Target, a PIN domain-containing protein from Nitrospirota: MVIIDTGPIVAFFDESEPSHEICKSTLKKIKVPLLTSWPVLTESFYLLGDWRKGQSELWDFIIAGGLNVYDIPSSDFGRLRDLMEKYSDKPMDLADATLVLIAEIQKIKTVFTLDRDDFYLYRPKHFTHFNIIPG

Starting nanobody (VHH): EVQLVESGGGLVQTGDSLRLSCAASGSDLWVYVMAWFRQAPGKQRELVARVQPFAPKDYADFAKVRFTISRDTAKQTVYLQMSSLRPEDTAVYYCAVVNQNKLYWGQGTQVTVSS

Co-folded model of the target and the binder:
Amino acid sequence: MVIIDTGPIVAFFDESEPSHEICKSTLKKIKVPLLTSWPVLTESFYLLGDWRKGQSELWDFIIAGGLNVYDIPSSDFGRLRDLMEKYSDKPMDLADATLVLIAEIQKIKTVFTLDRDDFYLYRPKHFTHFNIIPG
Amino acid sequence: EVQLVESGGGLVQTGDSLRLSCAASGSDLWVYVMAWFRQAPGKQRELVARVQPFAPKDYADFAKVRFTISRDTAKQTVYLQMSSLRPEDTAVYYCAVVNQNKLYWGQGTQVTVSS
Repeated sequence: MVIIDTGPIVAFFDESEPSHEICKSTLKKIKVPLLTSWPVLTESFYLLGDWRKGQSELWDFIIAGGLNVYDIPSSDFGRLRDLMEKYSDKPMDLADATLVLIAEIQKIKTVFTLDRDDFYLYRPKHFTHFNIIPG
Repeated sequence: EVQLVESGGGLVQTGDSLRLSCAASGSDLWVYVMAWFRQAPGKQRELVARVQPFAPKDYADFAKVRFTISRDTAKQTVYLQMSSLRPEDTAVYYCAVVNQNKLYWGQGTQVTVSS
């Protein structure tokens, strides 16, 4: 699986985004399922802004099963808090914390993000670093 | 890219069965998900069922008992077996596939169930 962040989602579904073409070509190369979180989707729907600018297409993609959403159980909320505290000087937002948590639980090393500098700094429990795409 | 060819729709009576099919073809195929959606007049498009590798088949609540999705991976073809059809199943049924992480739609096939 590959974990996908807000930036690539928005850039793929909004053709006016500067990173649209690189995210489109990167998605074509991914031969494994995509996984994300509800905080990432909340940001993505907000940034797409309009039903016709990409929100409807994002919904269709999720509902079709092209993008999987990880349900974080309440037993893991303590770890989310600890991650946000650990990276409070960055700061780490909730969306990033959920992606790091998912990487720890599911043992997924690869993240699709446009925030390379941020994800370069995160150290999930089981890895020395993320494998960040686009590379 | 991918071309989708749907077939099997038509006019039937309440209680009848239909089998829809959709074949995906084209260059650079990497089809991860195959699915059926439907759109009744005046309603939003809704998922009927989907099939993806390494996961259970997924059905909308209305479809769980009466409909069966299946996939022939060698032919890149998805089927929807519909049984015990009801007038409320009247809709345009759309094949949908995720190919190389992009969603593609068929042209739709009309299913009409008369009382």

The starting site took in the target's helical residues Phe12, Leu27, Lys28, Asp60, Phe61, Ile63 and Ala64, along with loop residues Ile30 to Leu34, Gly65 and Gly66. Numbering is sequential along each chain and follows no antibody scheme. All structures and effects on binding were computed, not measured. Each mutant was compared with its parent, the best design up to that point.

The first mutant combined V33I in CDR1, where valine had touched target Gly65, with L103E in CDR3, where leucine had rested on target Asp60, Phe61 and Ala64. For predicted binding, the pair was very harmful. No reliable pose emerged. Glutamate probably put a negative charge beside target Asp60 while removing nonpolar cover from Phe61, though V33I may have contributed.

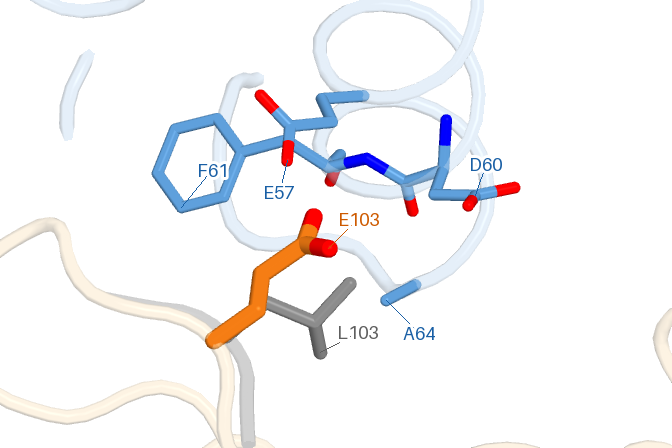
L103E overlaid on the parent's pose near target Glu57, Asp60, Phe61 and Ala64, with the old side chain gray, the new one orange and target residues blue. Throughout, dashed lines are the polar contacts of just the one model drawn; the description keeps to bonds found in a majority of the models.

D58L changed a CDR2 residue with no consistent target contact, and V98I a CDR3 valine lying against target Phe61 and Gly66. The pair was flagged as a predicted affinity gain and became the parent. Binder Leu58 made no steady contact, while Ile98 kept the valine's partners. Its extra carbon may have filled the space beside the aromatic ring better, but the replacements were not tested separately.

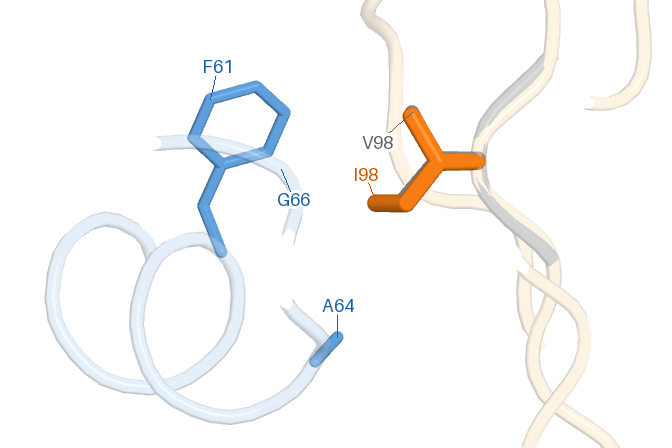
V98I beside target Phe61, Ala64 and Gly66.

Y32E, V33L and I98V came together. Binder Tyr32 had leaned on target Pro33, Val33 had grazed target Ala64 and Gly65, and Ile98 had met target Phe61 and Gly66. Under these replacements, predicted affinity went down. Leu33 settled against target Gly65, but Glu32 only brushed target Lys31, Val98 scarcely reached its partners, and binder Trp30 lost target Val32. Looser nonpolar packing was the likely cost.

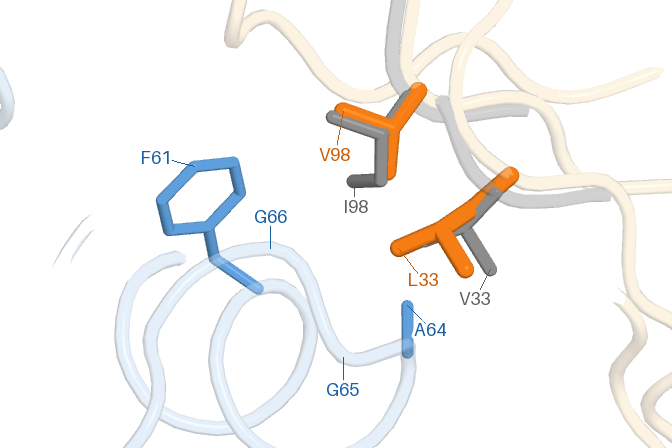
I98V and V33L with target Phe61, Ala64, Gly65 and Gly66.

R50W was paired with L103E. Binder Arg50, in CDR2, had hydrogen-bonded to the backbone of target Ile63 and lain against Ala64 and Gly65, while binder Leu103 had covered target Asp60, Phe61 and Ala64. The modelled affinity trailed the parent's by a wide margin. The nanobody could not be placed with confidence. A rigid indole would probably struggle to reproduce arginine's backbone bond, and glutamate again risked repelling target Asp60.

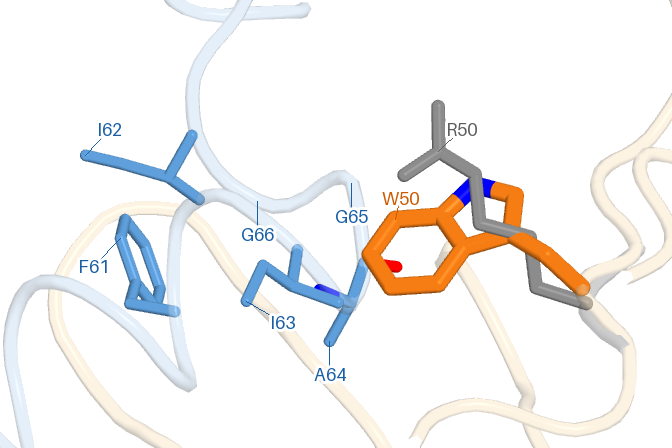
R50W overlaid on the parent's pose, with target Phe61 through Gly66.

R50K and L103P replaced the same two residues, the arginine bonded to target Ile63 and the leucine over target Asp60, Phe61 and Ala64. This was computed to be very harmful to binding. No dependable pose was found. Lysine kept the charge but lacked arginine's reach and flat, hydrogen-bonding tip, and proline may have distorted CDR3.

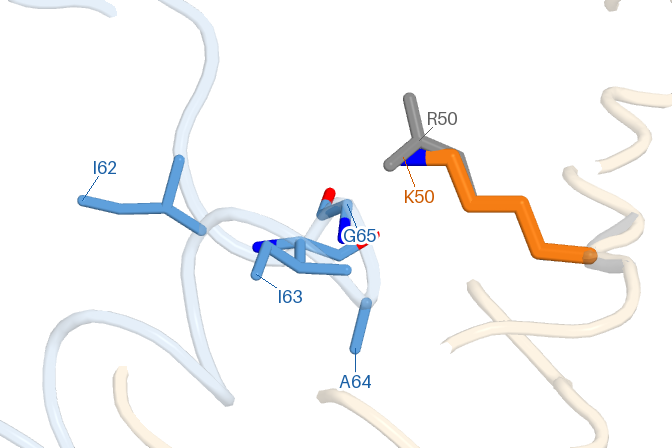
R50K overlaid on the parent's pose, with target Ile62 through Gly65.

R50Y and L103Y put tyrosine in place of both the arginine at the target's Ile63 backbone and the leucine against target Asp60, Phe61 and Ala64. The prediction flagged a large affinity loss. With the pose uncertain, there were no contacts to read, but the rings may have been too bulky or rigid for these positions.

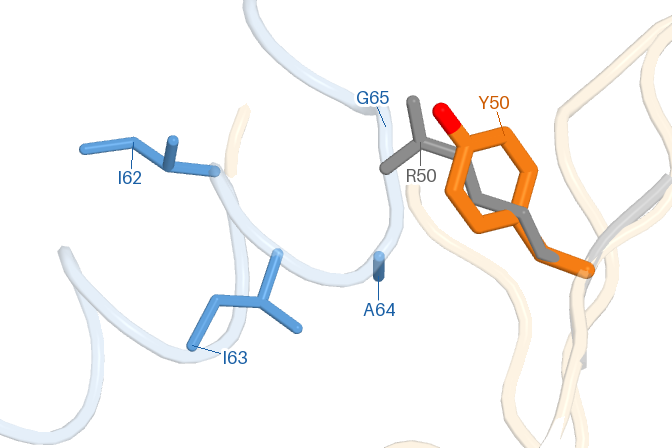
R50Y overlaid on the parent's pose, with target Ile62 through Gly65.

R50K returned alongside I98P, altering the binder's contacts with target Ile63 to Gly65 and with target Phe61 and Gly66, respectively. Expected affinity went down sharply. The complex had no trustworthy arrangement. Proline may have bent the base of CDR3, and lysine may have missed the backbone bond. Since binder Arg50 had only changed together with a CDR3 residue, its own share remained unknown.

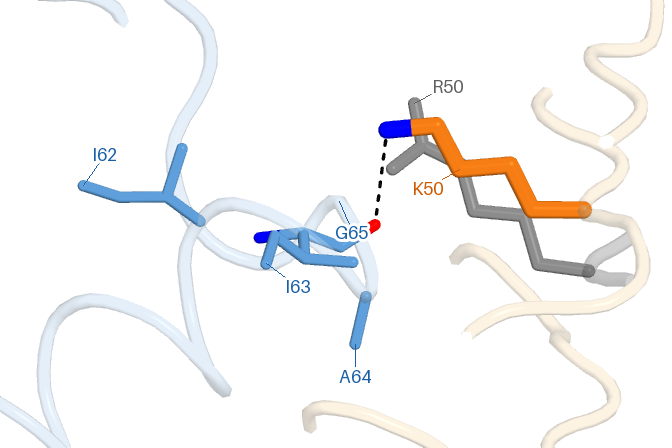
R50K beside target Ile62, Ile63, Ala64 and Gly65.

P53N and A55G, at CDR2 positions without steady target contacts, accompanied K102L in CDR3, where lysine had touched target Phe12. The predicted affinity exceeded the parent's, and all three were carried forward. Binder Asn53 and Gly55 formed no lasting contacts, whereas Leu102 lay against target Phe12, Lys24 and Lys28. Leucine plausibly suited the ring and the lysines' hydrocarbon stems, and it removed a positive charge from a positive neighborhood. An indirect CDR2 effect could not be excluded.

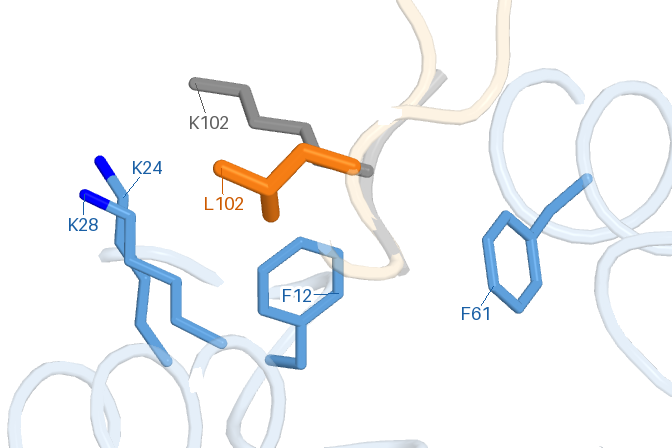
K102L among target Phe12, Lys24, Lys28 and Phe61.

The next mutant carried V33T, L102I and L103F. Binder Val33 had skimmed target Ala64 and Gly65, Leu102 had met target Phe12, Lys24 and Lys28, and Leu103 had met target Asp60 and Phe61. For predicted binding, the set was very harmful. Thr33 grazed only Ala64 and Ile102 lost Lys24, although Phe103 added Ala64 and binder Gln52 gained a hydrogen bond to the target's Gly65 backbone. These mixed changes did not explain so large a drop.

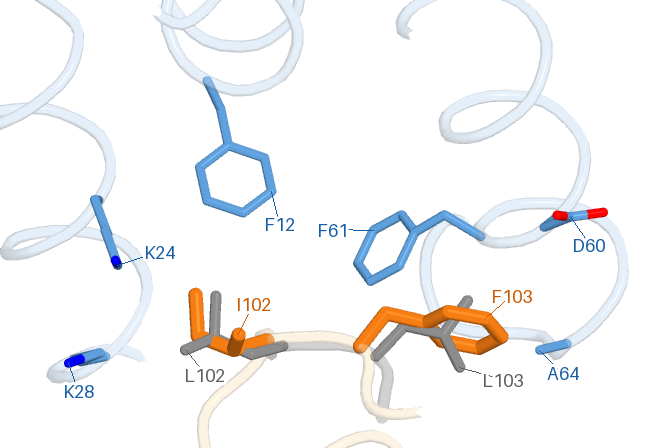
L102I and L103F with target Phe12, Lys24, Lys28, Asp60, Phe61 and Ala64.

I98D and L102N introduced polar side chains where isoleucine had touched target Phe61 and Gly66 and leucine had touched target Phe12, Lys24 and Lys28. They were flagged for a large loss of computed affinity. No pose was convincing. Burying an acid and an amide against phenylalanines would probably cost them their bonds to water and return little.

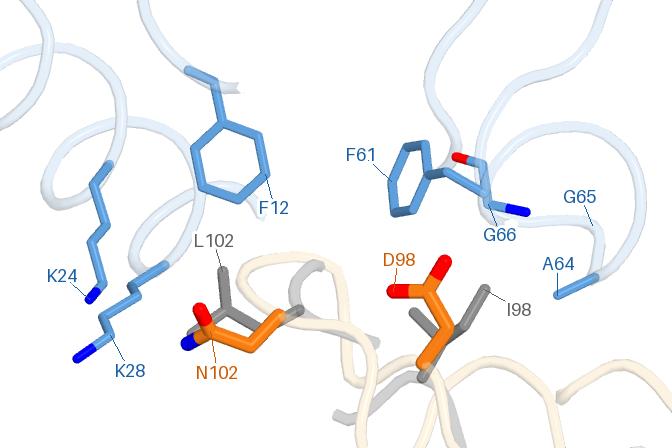
I98D and L102N overlaid on the parent's pose, near target Phe12, Lys24, Lys28, Phe61 and Gly66.

Y32R and I98T replaced the tyrosine on target Pro33 and the isoleucine on target Phe61 and Gly66. Under this pair, modelled affinity fell. Binder Arg32 still reached Pro33 and Leu103 picked up target Ala64, but Thr98 hardly met Phe61 or Gly66. The smaller, more polar threonine seemed the likelier cause.

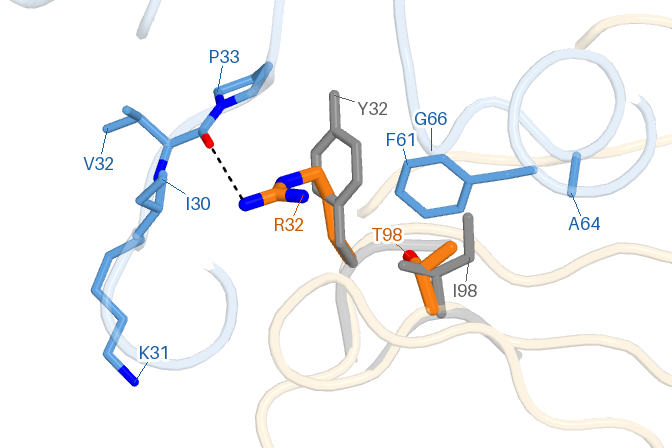
Y32R and I98T with target Ile30 through Pro33, Phe61, Ala64 and Gly66.

W30D changed the CDR1 tryptophan resting on target Lys31, and L102W the leucine against target Phe12, Lys24 and Lys28. The resulting predicted affinity fell far short of the parent's. Binder Asp30 formed a salt bridge with Lys31, and Trp102 retained only Phe12. The ion pair apparently could not make up for the lost packing, and the indole may have been too large to fit beside the lysines.

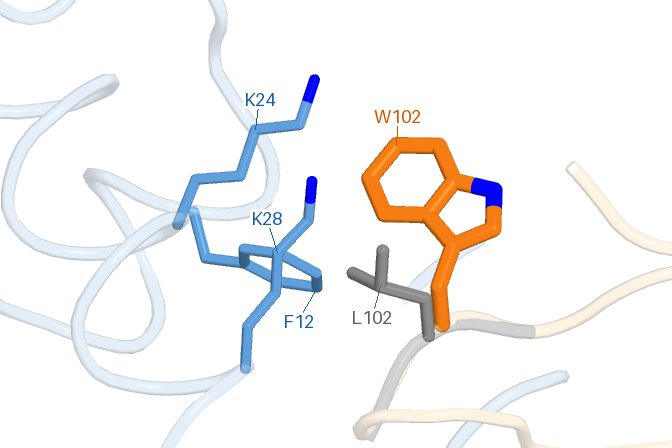
L102W beside target Phe12, Lys24 and Lys28.

Y32F, V33W and N101D followed. Binder Tyr32 had contacted target Pro33, and Val33 had brushed target Ala64 and Gly65. Asn101, in CDR3, had hydrogen-bonded to the backbone of target Leu27 and Ile30 while nestling against Leu27 and Leu34. The combination was predicted to be very harmful to binding. It gave no reliable pose. Aspartate lacks asparagine's donor group and would probably be repelled by backbone carbonyls, while tryptophan may have crowded binder position 33.

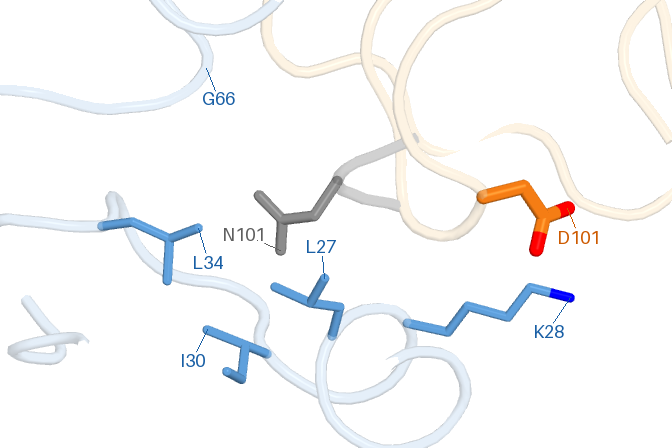
N101D overlaid on the parent's pose, with target Leu27, Lys28, Ile30, Leu34 and Gly66.

I98V and N101S shortened the isoleucine on target Phe61 and Gly66 and the asparagine bonded to target Leu27 and Ile30. The calculation flagged an affinity loss. Binder Val98 lost Phe61. Ser101 still touched Leu27 and bonded to Ile30, but gave up the Leu27 bond and its contact with target Leu34. Both side chains seemed too short, and new contacts from binder Val33 to target Gly65 and binder Leu103 to target Ala64 evidently did not compensate.

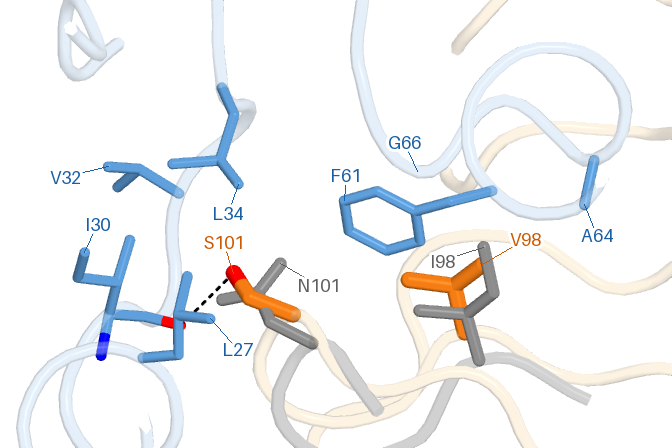
N101S and I98V near target Leu27, Ile30, Leu34, Phe61 and Gly66.

Y32P replaced the tyrosine against target Pro33, and F54D a CDR2 phenylalanine with no regular target partner. Under these replacements, predicted affinity went up, and the mutant became the parent. Neither new residue touched the target consistently, so direct contacts did not explain the gain. Proline may have stiffened CDR1, and aspartate may have suited an exposed position.

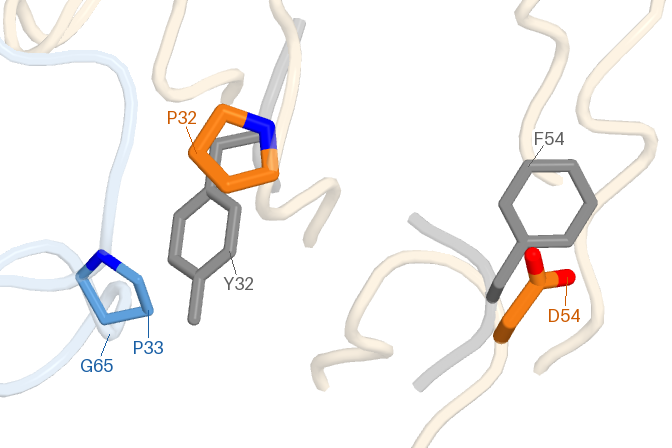
Y32P and F54D with target Pro33 and Gly65.

I98F, N101F and L103F placed three phenylalanines in CDR3. Binder Ile98 had touched target Phe61 and Gly66, Asn101 had bonded to target Leu27 and Ile30, and Leu103 had covered target Asp60, Phe61 and Ala64. Computed affinity lagged far behind the parent's. The binding mode was unresolved. The rings probably overcrowded the site, and Phe101 could not supply the side-chain hydrogen bonds.

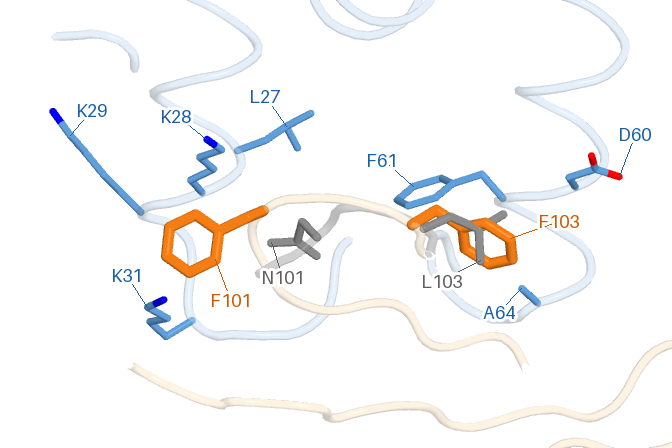
N101F and L103F overlaid on the parent's pose, near target Leu27, Lys28, Asp60, Phe61 and Ala64.

W30N and Q100E changed the tryptophan lying on target Lys31 and Val32 and the CDR3 glutamine against target Lys28. For modelled binding, the pair was harmful. Binder Glu100 kept Lys28 and added a salt bridge to Lys31, but Asn30 merely grazed Lys31, and binder Arg50 lost a backbone hydrogen bond to target Ile62 present in the parent. Again, a new ion pair seemed not to repay the losses.

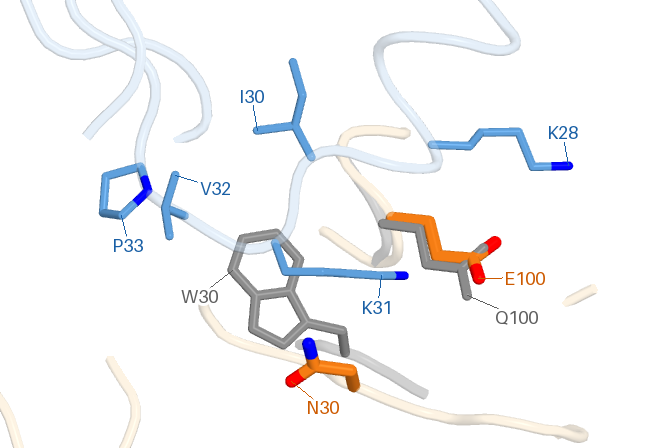
Q100E and W30N with target Lys28 and Ile30 through Pro33.

V33A, I98R and L103V altered the valine skimming target Ala64 and Gly65, the isoleucine on target Phe61 and Gly66, and the leucine on target Asp60, Phe61 and Ala64. The set was flagged as a large predicted affinity loss. No credible pose resulted. Arginine probably forced a long, charged chain into a nonpolar space, while the two smaller residues may have left gaps.

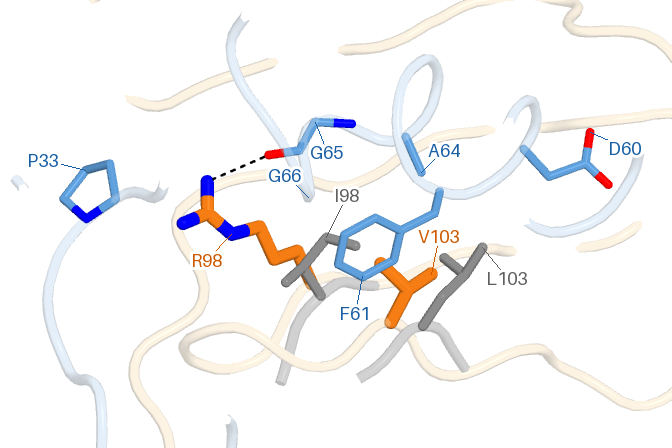
I98R and L103V with target Pro33, Asp60, Phe61 and Ala64 through Gly66.

The best design overall carried Y32P, P53N, F54D, A55G, D58L, V98I and K102L. It was predicted to bind far better than the starting nanobody, and its interface was modelled with confidence.

Final sequence: EVQLVESGGGLVQTGDSLRLSCAASGSDLWVPVMAWFRQAPGKQRELVARVQNDGPKLYADFAKVRFTISRDTAKQTVYLQMSSLRPEDTAVYYCAVINQNLLYWGQGTQVTVSS

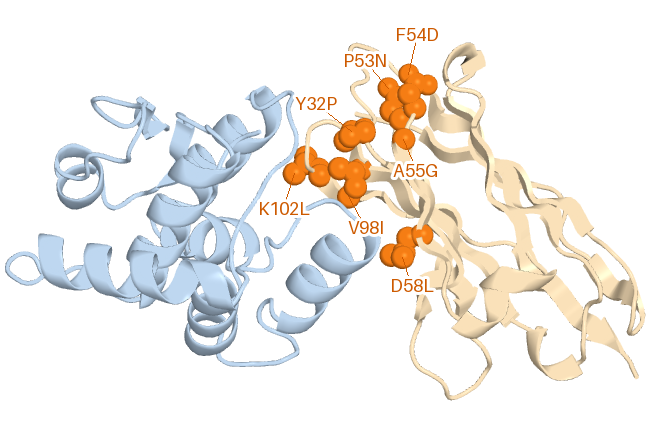
The whole final complex, with the target pale blue, the binder pale orange and side chains that differ from the start as orange spheres.

Overall, the predictions favored medium-sized aliphatic side chains in CDR3: Ile98 against target Phe61 and Gly66, Leu102 against target Phe12 and Lys28, and Leu103 across target Asp60, Phe61 and Ala64. They also favored keeping hydrogen-bond donors aimed at the target's backbone, namely binder Asn101 at Leu27 and Ile30 and binder Arg50 at Ile62 and Ile63. The broad ring of binder Trp30 covered target Lys31 and Val32, and binder Gln100 rested on target Lys28. Framework contacts were never varied: Phe37 and Leu47 lay on target Ile63, while Trp105 touched target Asp60 and Arg45 formed a salt bridge with it.

The predictions disfavored mutants with charge, proline or aromatic bulk at binder positions 98 and 103, shorter side chains at 98 and 101, or substitutes for Arg50 or Leu102. Giving up Trp30 was disfavored even when a salt bridge to target Lys31 appeared, whereas binder Tyr32 was dispensable. Because every mutant combined replacements, each preference for a single position remained an inference.